# Reading the interface between a minibinder and Hsp20

Our target is Hsp20, a small heat-shock protein from Cytobacillus. The site has two parts: a helical stretch rich in hydrophobic side chains, and a set of strands where acidic groups lie among nonpolar ones.

Here is the target sequence, which may be a single domain: MNHKDENETDGLSEIEKWLETFFLDPLTSYMDQTTFRIDLYETDDQIIIEALLLDFHSPDVIVHLHRDCVVICVAQANIEKLVKREINLPFSVIDKNVYGHLHNNILEIFISKNEPGLGKNRRMLFYEEK

And here is our starting minibinder, 89 residues long: SFLDNITVEDVEAIFKKHMDKLREKAEKLGEKNPEKKKWYLQVIELFIKFATKKFERILAESSSPEVAYKKMKYLVKRVNKKADEFFGQ

Predicted structure:
Amino acid sequence: MNHKDENETDGLSEIEKWLETFFLDPLTSYMDQTTFRIDLYETDDQIIIEALLLDFHSPDVIVHLHRDCVVICVAQANIEKLVKREINLPFSVIDKNVYGHLHNNILEIFISKNEPGLGKNRRMLFYEEK
Amino acid sequence: SFLDNITVEDVEAIFKKHMDKLREKAEKLGEKNPEKKKWYLQVIELFIKFATKKFERILAESSSPEVAYKKMKYLVKRVNKKADEFFGQ
Repeated sequence: MNHKDENETDGLSEIEKWLETFFLDPLTSYMDQTTFRIDLYETDDQIIIEALLLDFHSPDVIVHLHRDCVVICVAQANIEKLVKREINLPFSVIDKNVYGHLHNNILEIFISKNEPGLGKNRRMLFYEEK
Repeated sequence: SFLDNITVEDVEAIFKKHMDKLREKAEKLGEKNPEKKKWYLQVIELFIKFATKKFERILAESSSPEVAYKKMKYLVKRVNKKADEFFGQ
């Protein structure tokens, strides 16, 4: 220990940058920057997918459930533009109970890990009035 | 049940309790290695700073206090696991 580590402050700065990245993104890609941000949460019995649609005006959302993938398609009112994200999950979602809602341009999708779904609706529609 | 009438204030209090426990963990590590005590405390405060920022977003973005609680439990679990890994636990 004869050399003073002149990077002690830099060491904390590096940890701070690392923590910032850790808390921003278990799944962040540049797609968050070019489409919209997704956050994932896992509880004992559910996966919660959160989509931040804050940059959209009056979004209309279609969510497609595939075998092990969820596709979120967003259309903005009065603009012919469709933006989508695909979220791969490590288990089958097509046969699970799934529900969600959209409020204040934030979409929450709740996917049960265990509770069976009906298997009938592979497609959900969300929108907010005014 | 516990979640039926949970409030935002309840969720906030629970989150604070978990952050206090993280501080206690860093204090105990510092007692075992006094030369590194300042470092442990500085690092844990960074963990708490960013966990708190994420928690504030969870509160603002969640549809209900019940949903916020669920998201907060996951956040706390991740923070505790990462802190344990960082400190060699």

All the structures and outcomes we discuss come from computation, not from experiment.

The binder meets both parts of the site with its second and third helices, while the loop between them reaches the strands. Mutations are always in the binder, and each design is made from and compared with the current lead, the best design so far.

## 1. F50M, Y74L, R78M

We begin with three interface positions. Binder Phe50, on helix 2, lies against target Glu16, Leu19, Glu20 and Phe23. On helix 3, Tyr74 touches target Tyr41 and Glu42, while Arg78 leans on target Phe22 and hydrogen-bonds to its backbone.

Predicted binding is sharply reduced. The binder cannot be placed reliably, so we have no new contacts to inspect. Losing two aromatic rings together may remove too much packing.

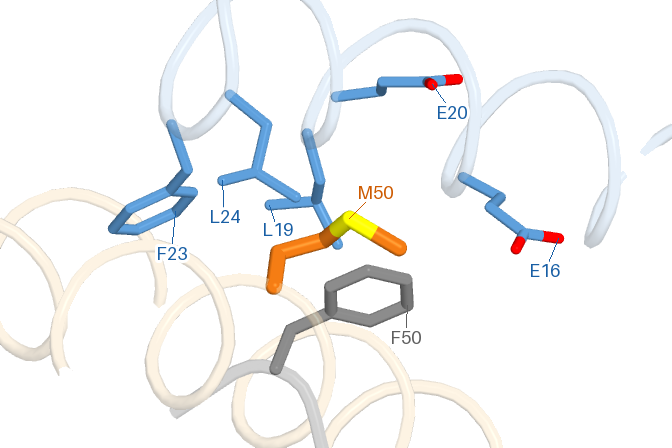
F50M with target Glu16, Leu19, Glu20 and Phe23, showing the old side chain in gray, the new in orange and the target in blue. The close-ups each come from a single predicted structure, whose polar contacts are dashed; only those that persist from model to model count as bonds in the text.

## 2. E61T, R78V

Binder Glu61, on helix 2, touches target Glu50, Leu52 and Ile106, with its negative charge near both Asp39 and Glu50. Binder Arg78 again starts on target Phe22.

This design ranks better and becomes the current lead, so both mutations carry forward. Thr61 hydrogen-bonds to target Glu50 and Val78 stays against Phe22, although binder Arg57 loses its salt bridge to Asp39. Relief of charge repulsion is a plausible reason, but neither mutation is tested alone.

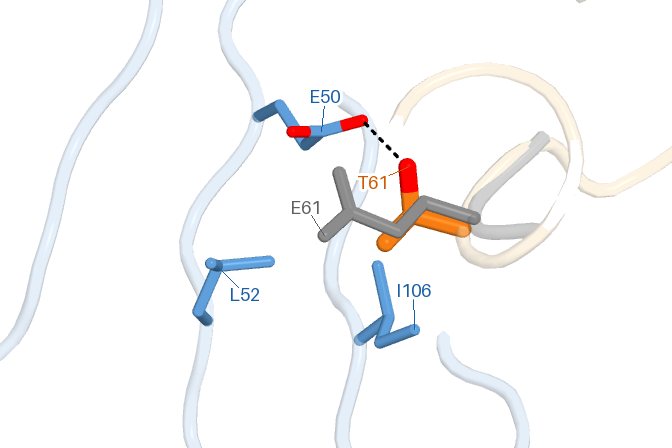
E61T beside target Glu50, Leu52 and Ile106.

## 3. W39N, A51V

On binder helix 2, Trp39 covers target Leu12 and Ile15, and Ala51 just grazes target Phe23.

The pair is predicted to be harmful. Val51 does settle against Phe23, but Asn39 only brushes target Glu8, and binder Lys49 loses its salt bridge to Glu16. The added packing probably cannot replace the large ring.

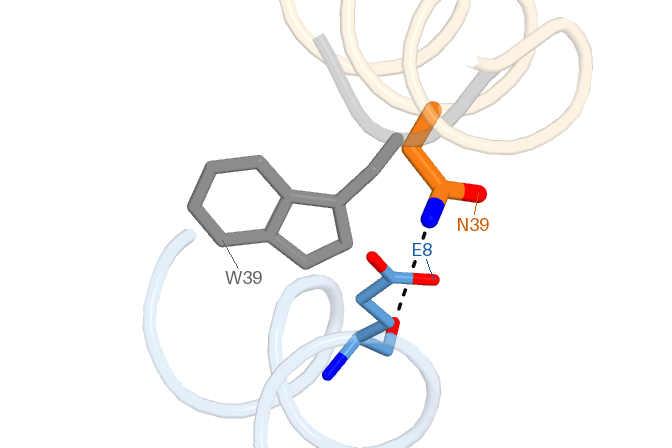
W39N near target Glu8, with the old binder laid onto the new pose.

## 4. L41P, F47W, V78R

Binder Leu41, in helix 2, has no lasting contact with the target. Phe47 touches target Leu19, and Val78 touches target Phe22.

This combination ranks far lower. Neither Pro41 nor Trp47 engages the target, and Arg78 merely skims target Glu20. Binder Ser63 and Phe86 lose contacts too. Proline lacks the backbone hydrogen-bond donor a helix needs, so distortion could explain such widespread changes.

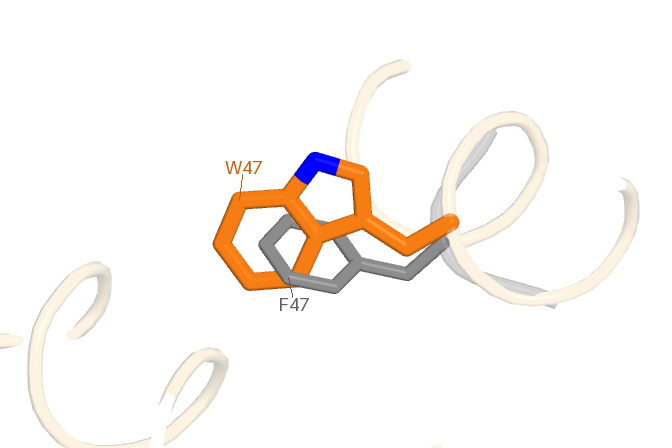
F47W, with no target residue near enough to be drawn.

## 5. F50R, I58Q

Binder Phe50 spreads over the target's helical stretch, including Leu19 and Phe23. Farther along helix 2, Ile58 rests on target Tyr41.

Together, these mutations are predicted to be strongly deleterious. Arg50 forms a salt bridge with target Glu20, and Gln58 still reaches Tyr41. The cost of burying these very polar groups may outweigh the new bridge.

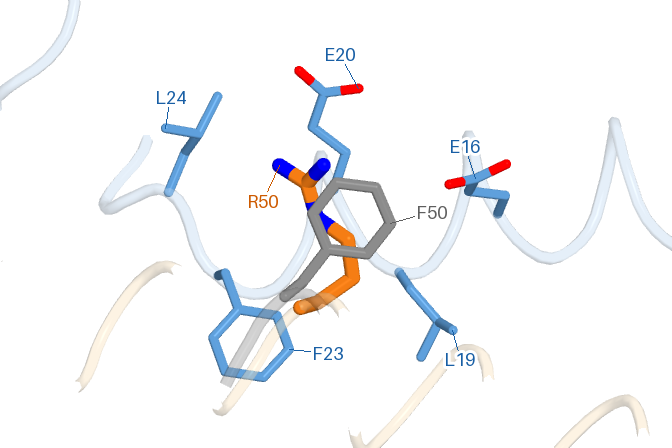
F50R among target Glu16, Leu19, Glu20, Phe23 and Leu24.

## 6. L46W, K54V, S63H

On binder helix 2, Leu46 touches target Glu16, while Lys54 pairs with target Asp39 and lies against Tyr41, near the positive Arg37. In the binder's loop, Ser63 touches target His101 and hydrogen-bonds to Glu108.

The result ranks much worse. Trp46 and His63 keep the old partners, and His63 adds target Phe110, but Val54 loses hold of the target. We can suspect the missing lysine, even though binder Arg57 now pairs with Asp39.

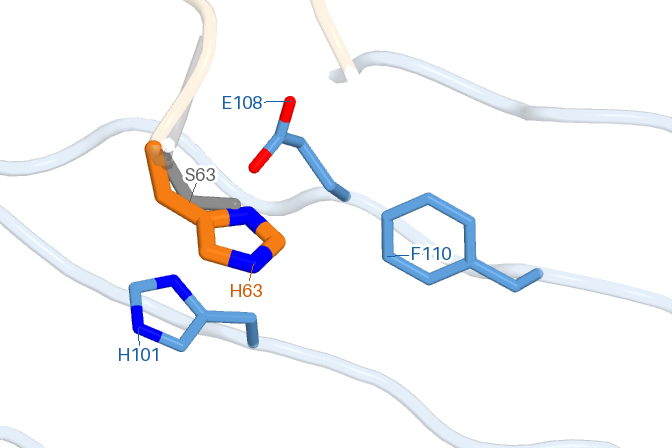
S63H with target His101, Glu108 and Phe110.

## 7. F47L, F50H, K73D

Binder Phe47 and Phe50 share target Leu19, with Phe50 also covering Phe23 and its neighbours. Lys73, on helix 3, has no stable target partner.

Predicted binding is improved, and all three mutations join the current lead. Leu47 now meets target Trp18, His50 retains Leu19 and Phe23, and Asp73 stays out of contact. Binder Lys49 loses its bridge to Glu16. Smaller side chains may fit the helical stretch more comfortably, though we cannot divide the credit.

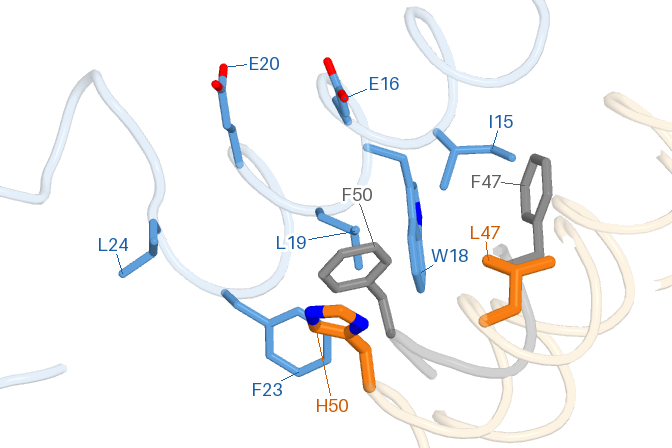
F50H and F47L facing target residues including Trp18, Leu19 and Phe23.

## 8. K71Q, K82N

Now consider two lysines on binder helix 3. Lys71 lies across target Tyr41 and Ile48 and forms salt bridges with Glu50 and Glu108. Lys82 touches target Trp18.

Replacing them is predicted to be very harmful, and no dependable binding arrangement emerges. Glutamine cannot balance those neighbouring acids, which makes position 71 the likelier cause.

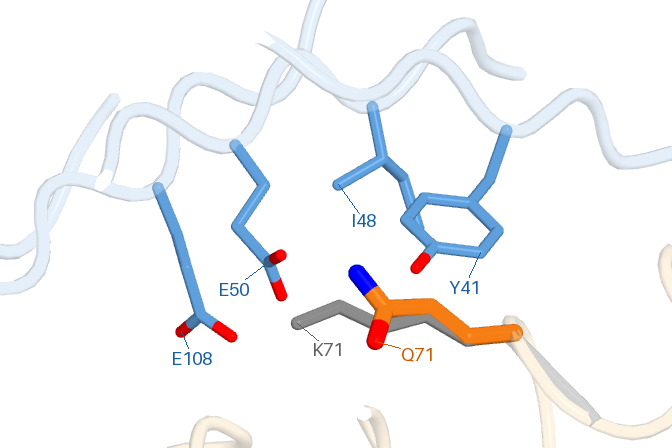
K71Q with target Tyr41, Ile48, Glu50 and Glu108, the variant laid onto the earlier design's pose.

## 9. E9A, K70L, V78R

Binder Glu9 sits on helix 1, outside the interface. On helix 3, Lys70 touches target Thr43, and Val78 touches target Trp18 and Phe22.

Predicted binding is essentially unchanged, so we keep the current lead. Leu70 maintains the Thr43 contact, and Arg78 recovers its hydrogen bond to the Phe22 backbone. Elsewhere, new polar contacts with target Glu16 may offset lost packing on Ile15 and Trp18.

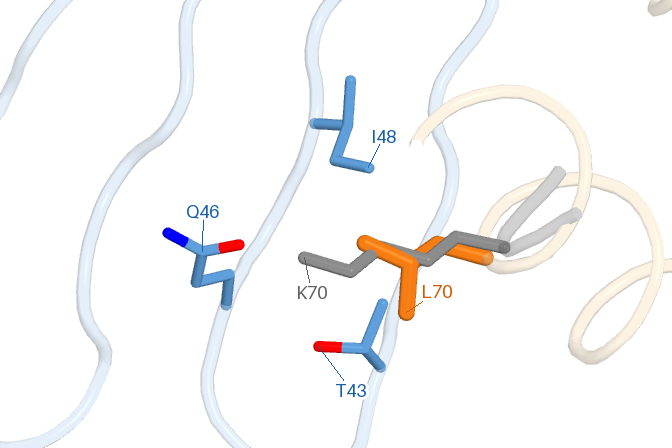
K70L beside target Thr43, Gln46 and Ile48.

## 10. L47W, K70L

In the current lead, binder Leu47 rests against target Trp18, and Lys70 against target Thr43.

This design ranks lower. Yet Trp47 reaches target Trp18, Leu19 and Phe22, and Leu70 keeps its partner. Binder Lys82 does leave Trp18, so the larger ring may disturb nearby packing, but the contacts give no clear explanation.

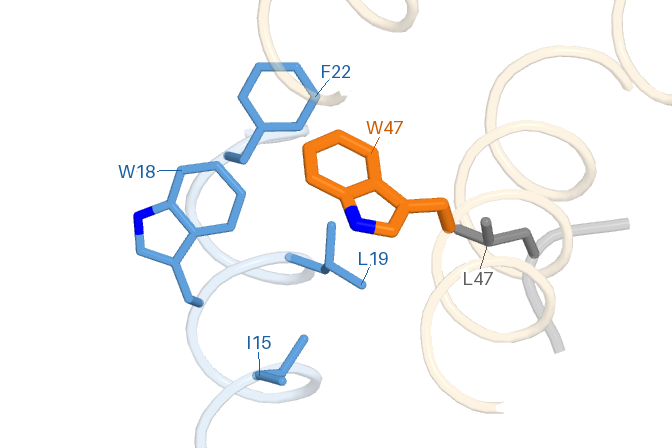
L47W with target Ile15, Trp18, Leu19 and Phe22.

## 11. L47W, K70L, V78R

We take the same two mutations and add one at binder Val78, which touches target Trp18 and Phe22.

Predicted binding is reduced relative to the current lead. Trp47 contacts target Trp18 and Leu19, and Arg78 bonds to the Phe22 backbone. Because design 9 tolerates K70L and V78R, tryptophan at 47 is the probable liability.

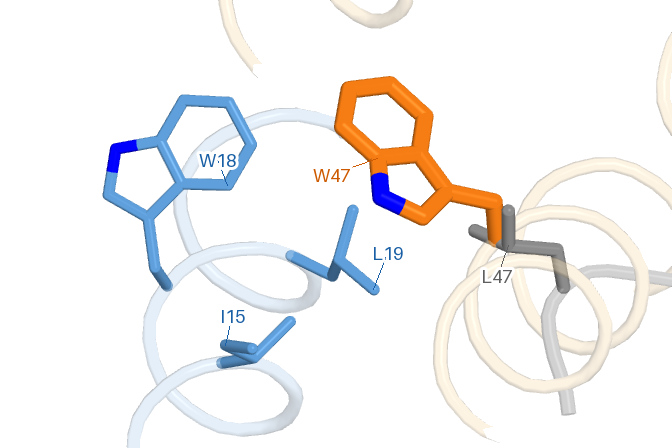
L47W next to target Ile15, Trp18 and Leu19.

## 12. K54I, K71Y

Binder Lys54 pairs with target Asp39, and binder Lys71 with target Glu50 and Glu108. Both also touch target Tyr41.

The design ranks far worse, with no trustworthy placement of the binder. Neither replacement carries a charge, so the likely problem is that the acidic strands lose their partners.

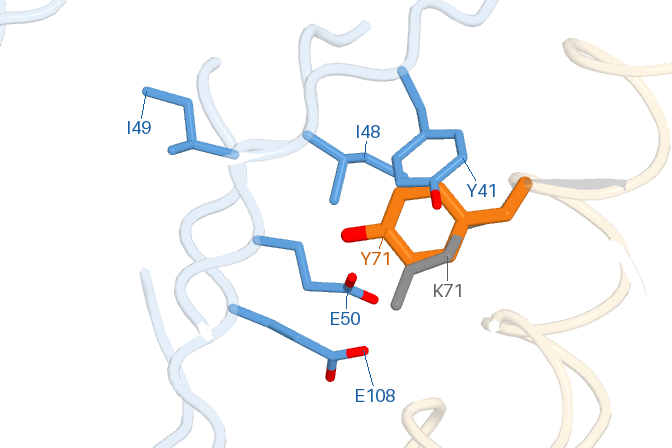
K71Y near target Tyr41, Ile48, Glu50 and Glu108, the variant laid onto the earlier design's pose.

## 13. E31K, L75N, V78R

Binder Glu31, on helix 1, makes no persistent target contact. On helix 3, Leu75 and Val78 share target Phe22, and Val78 also touches Trp18.

The set is predicted to be neutral and is not carried forward. Lys31 and Asn75 have no steady partners, while Arg78 lies on Phe22 and bonds to its backbone. Either Leu75 contributes little, or the arginine makes up for it.

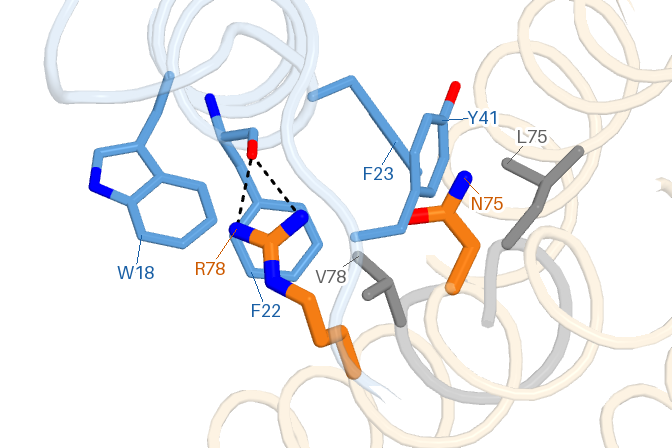
V78R and L75N with target Trp18, Phe22, Phe23 and Tyr41.

## 14. K54A, A60E

Besides pairing with target Asp39, binder Lys54 spans target Phe23 and Tyr41. Ala60, also on helix 2, has only a glancing contact with target Ile106.

Predicted binding is greatly reduced. Ala54 keeps only Phe23, and Glu60 finds no stable partner. A new bridge from binder Lys77 to target Asp44 does not rescue the design. Losing Lys54 is again a likely cause, perhaps compounded by another acid near the acidic strands.

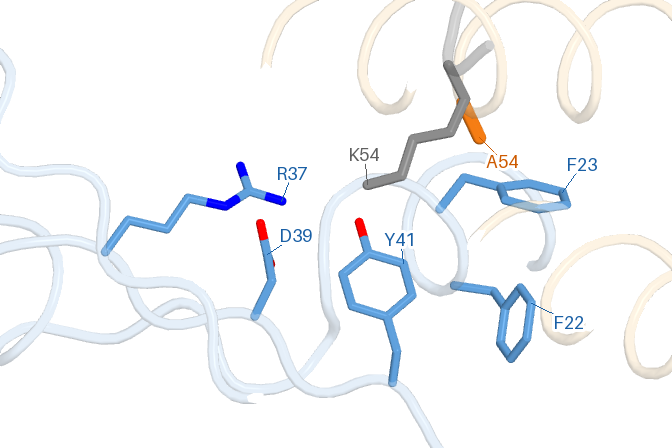
K54A among target Phe23, Arg37, Asp39 and Tyr41.

## 15. R57E, E66K, K82E

Here we have three charge reversals. Binder Arg57, on helix 2, sits near the like-charged target Arg37. On helix 3, Glu66 has no regular partner and Lys82 touches target Trp18.

The combination is predicted to be deleterious. Glu57 gains a salt bridge with Arg37 but lies close to target Asp39, apparently trading one repulsion for another. Glu82 scarcely reaches Trp18, and binder Val43 leaves target Ile15, which may add to the cost.

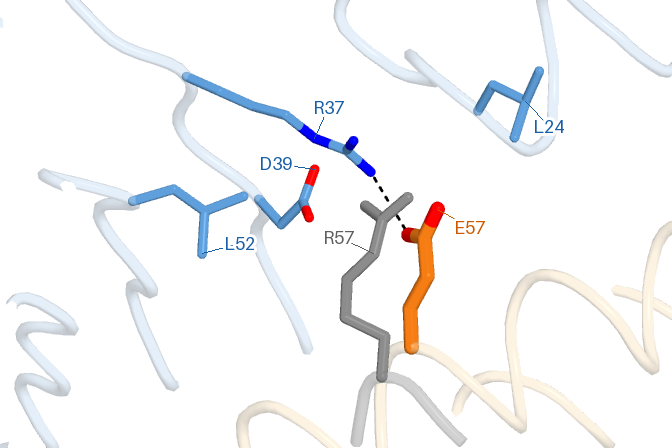
R57E with target Leu24, Arg37, Asp39 and Leu52.

## 16. I58L, K82E

Binder Ile58 sits on target Tyr41, and binder Lys82 on target Trp18.

This pair ranks worse. Both contacts survive, and Glu82 even adds target Phe22, so the local contacts do not explain the result. Designs 15 and 16 share K82E and the loss of binder Val43's contact with Ile15, which casts some suspicion on that glutamate.

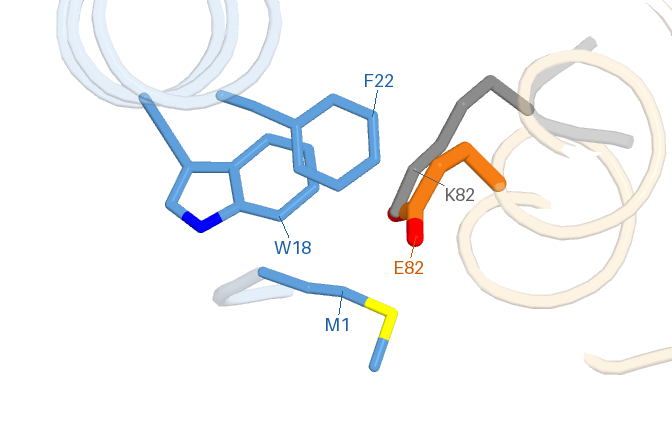
K82E near target Met1, Trp18 and Phe22.

## 17. H50E, S63G, F86M

Binder His50 touches target Leu19 and Phe23, and Ser63 bonds to target Glu108 through both backbone and side chain. Phe86, on helix 3, covers target Glu14 and Ile15.

These mutations are predicted to be harmful. Glu50 in the binder loses Phe23 and approaches the like-charged target Glu16. Gly63 keeps only the backbone bond, and Met86 only Ile15. Any of these changes could contribute.

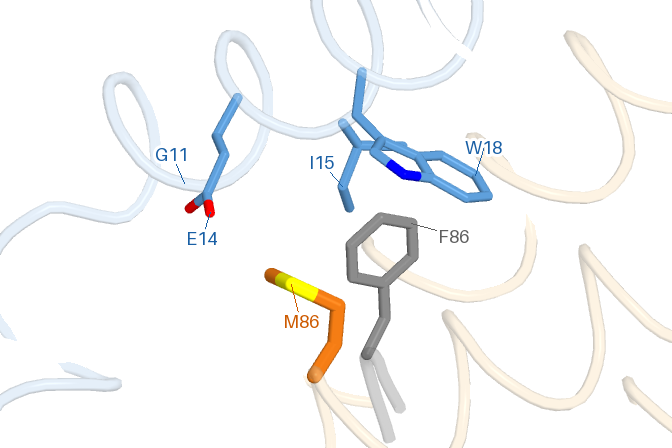
F86M beside target Gly11, Glu14, Ile15 and Trp18.

## What this target wants

The best design overall is design 7, which ranks higher than the start and has a confidently predicted interface. It carries F47L, F50H, E61T, K73D and R78V.

Its sequence is: SFLDNITVEDVEAIFKKHMDKLREKAEKLGEKNPEKKKWYLQVIELLIKHATKKFERILATSSSPEVAYKKMDYLVKVVNKKADEFFGQ

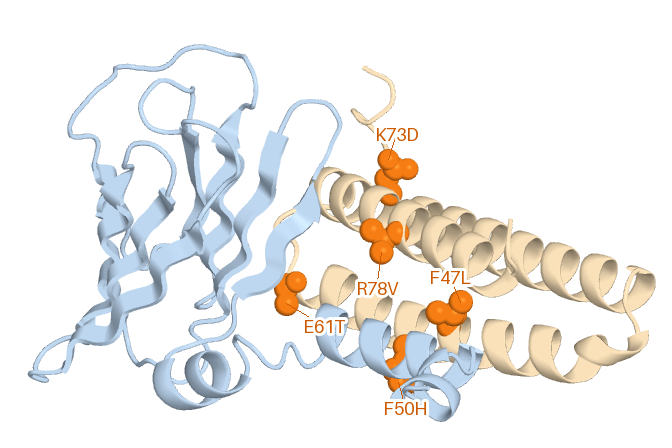
The whole final complex, with the target pale blue, the binder pale orange and side chains that differ from the start as orange spheres.

So what do we take away? At the strands, the predictions favor lysines at binder positions 54 and 71, lying against target Tyr41 and pairing with Asp39, Glu50 and Glu108. Every design that replaces either ranks far lower, although always with other mutations present. Nearby, they favor small, uncharged hydrogen-bonding residues, Thr61 and Ser63, with binder Ile58 and Tyr74 retained against target Tyr41.

At the helical stretch, they favor moderate size: binder Leu47 against target Trp18, and His50 against Leu19 and Phe23, with the binder's aromatic Trp39 and Phe86 kept in place. Binder positions 70, 75 and 78 appear more forgiving.

The combinations tried argue against tryptophan at 47, arginine or glutamate at 50, proline within helix 2, new acids facing the acidic strands, and perhaps glutamate at 82. An extra contact does not reliably improve predicted binding here; the predictions favor matching the charge of the strands while covering the helical stretch without excess bulk.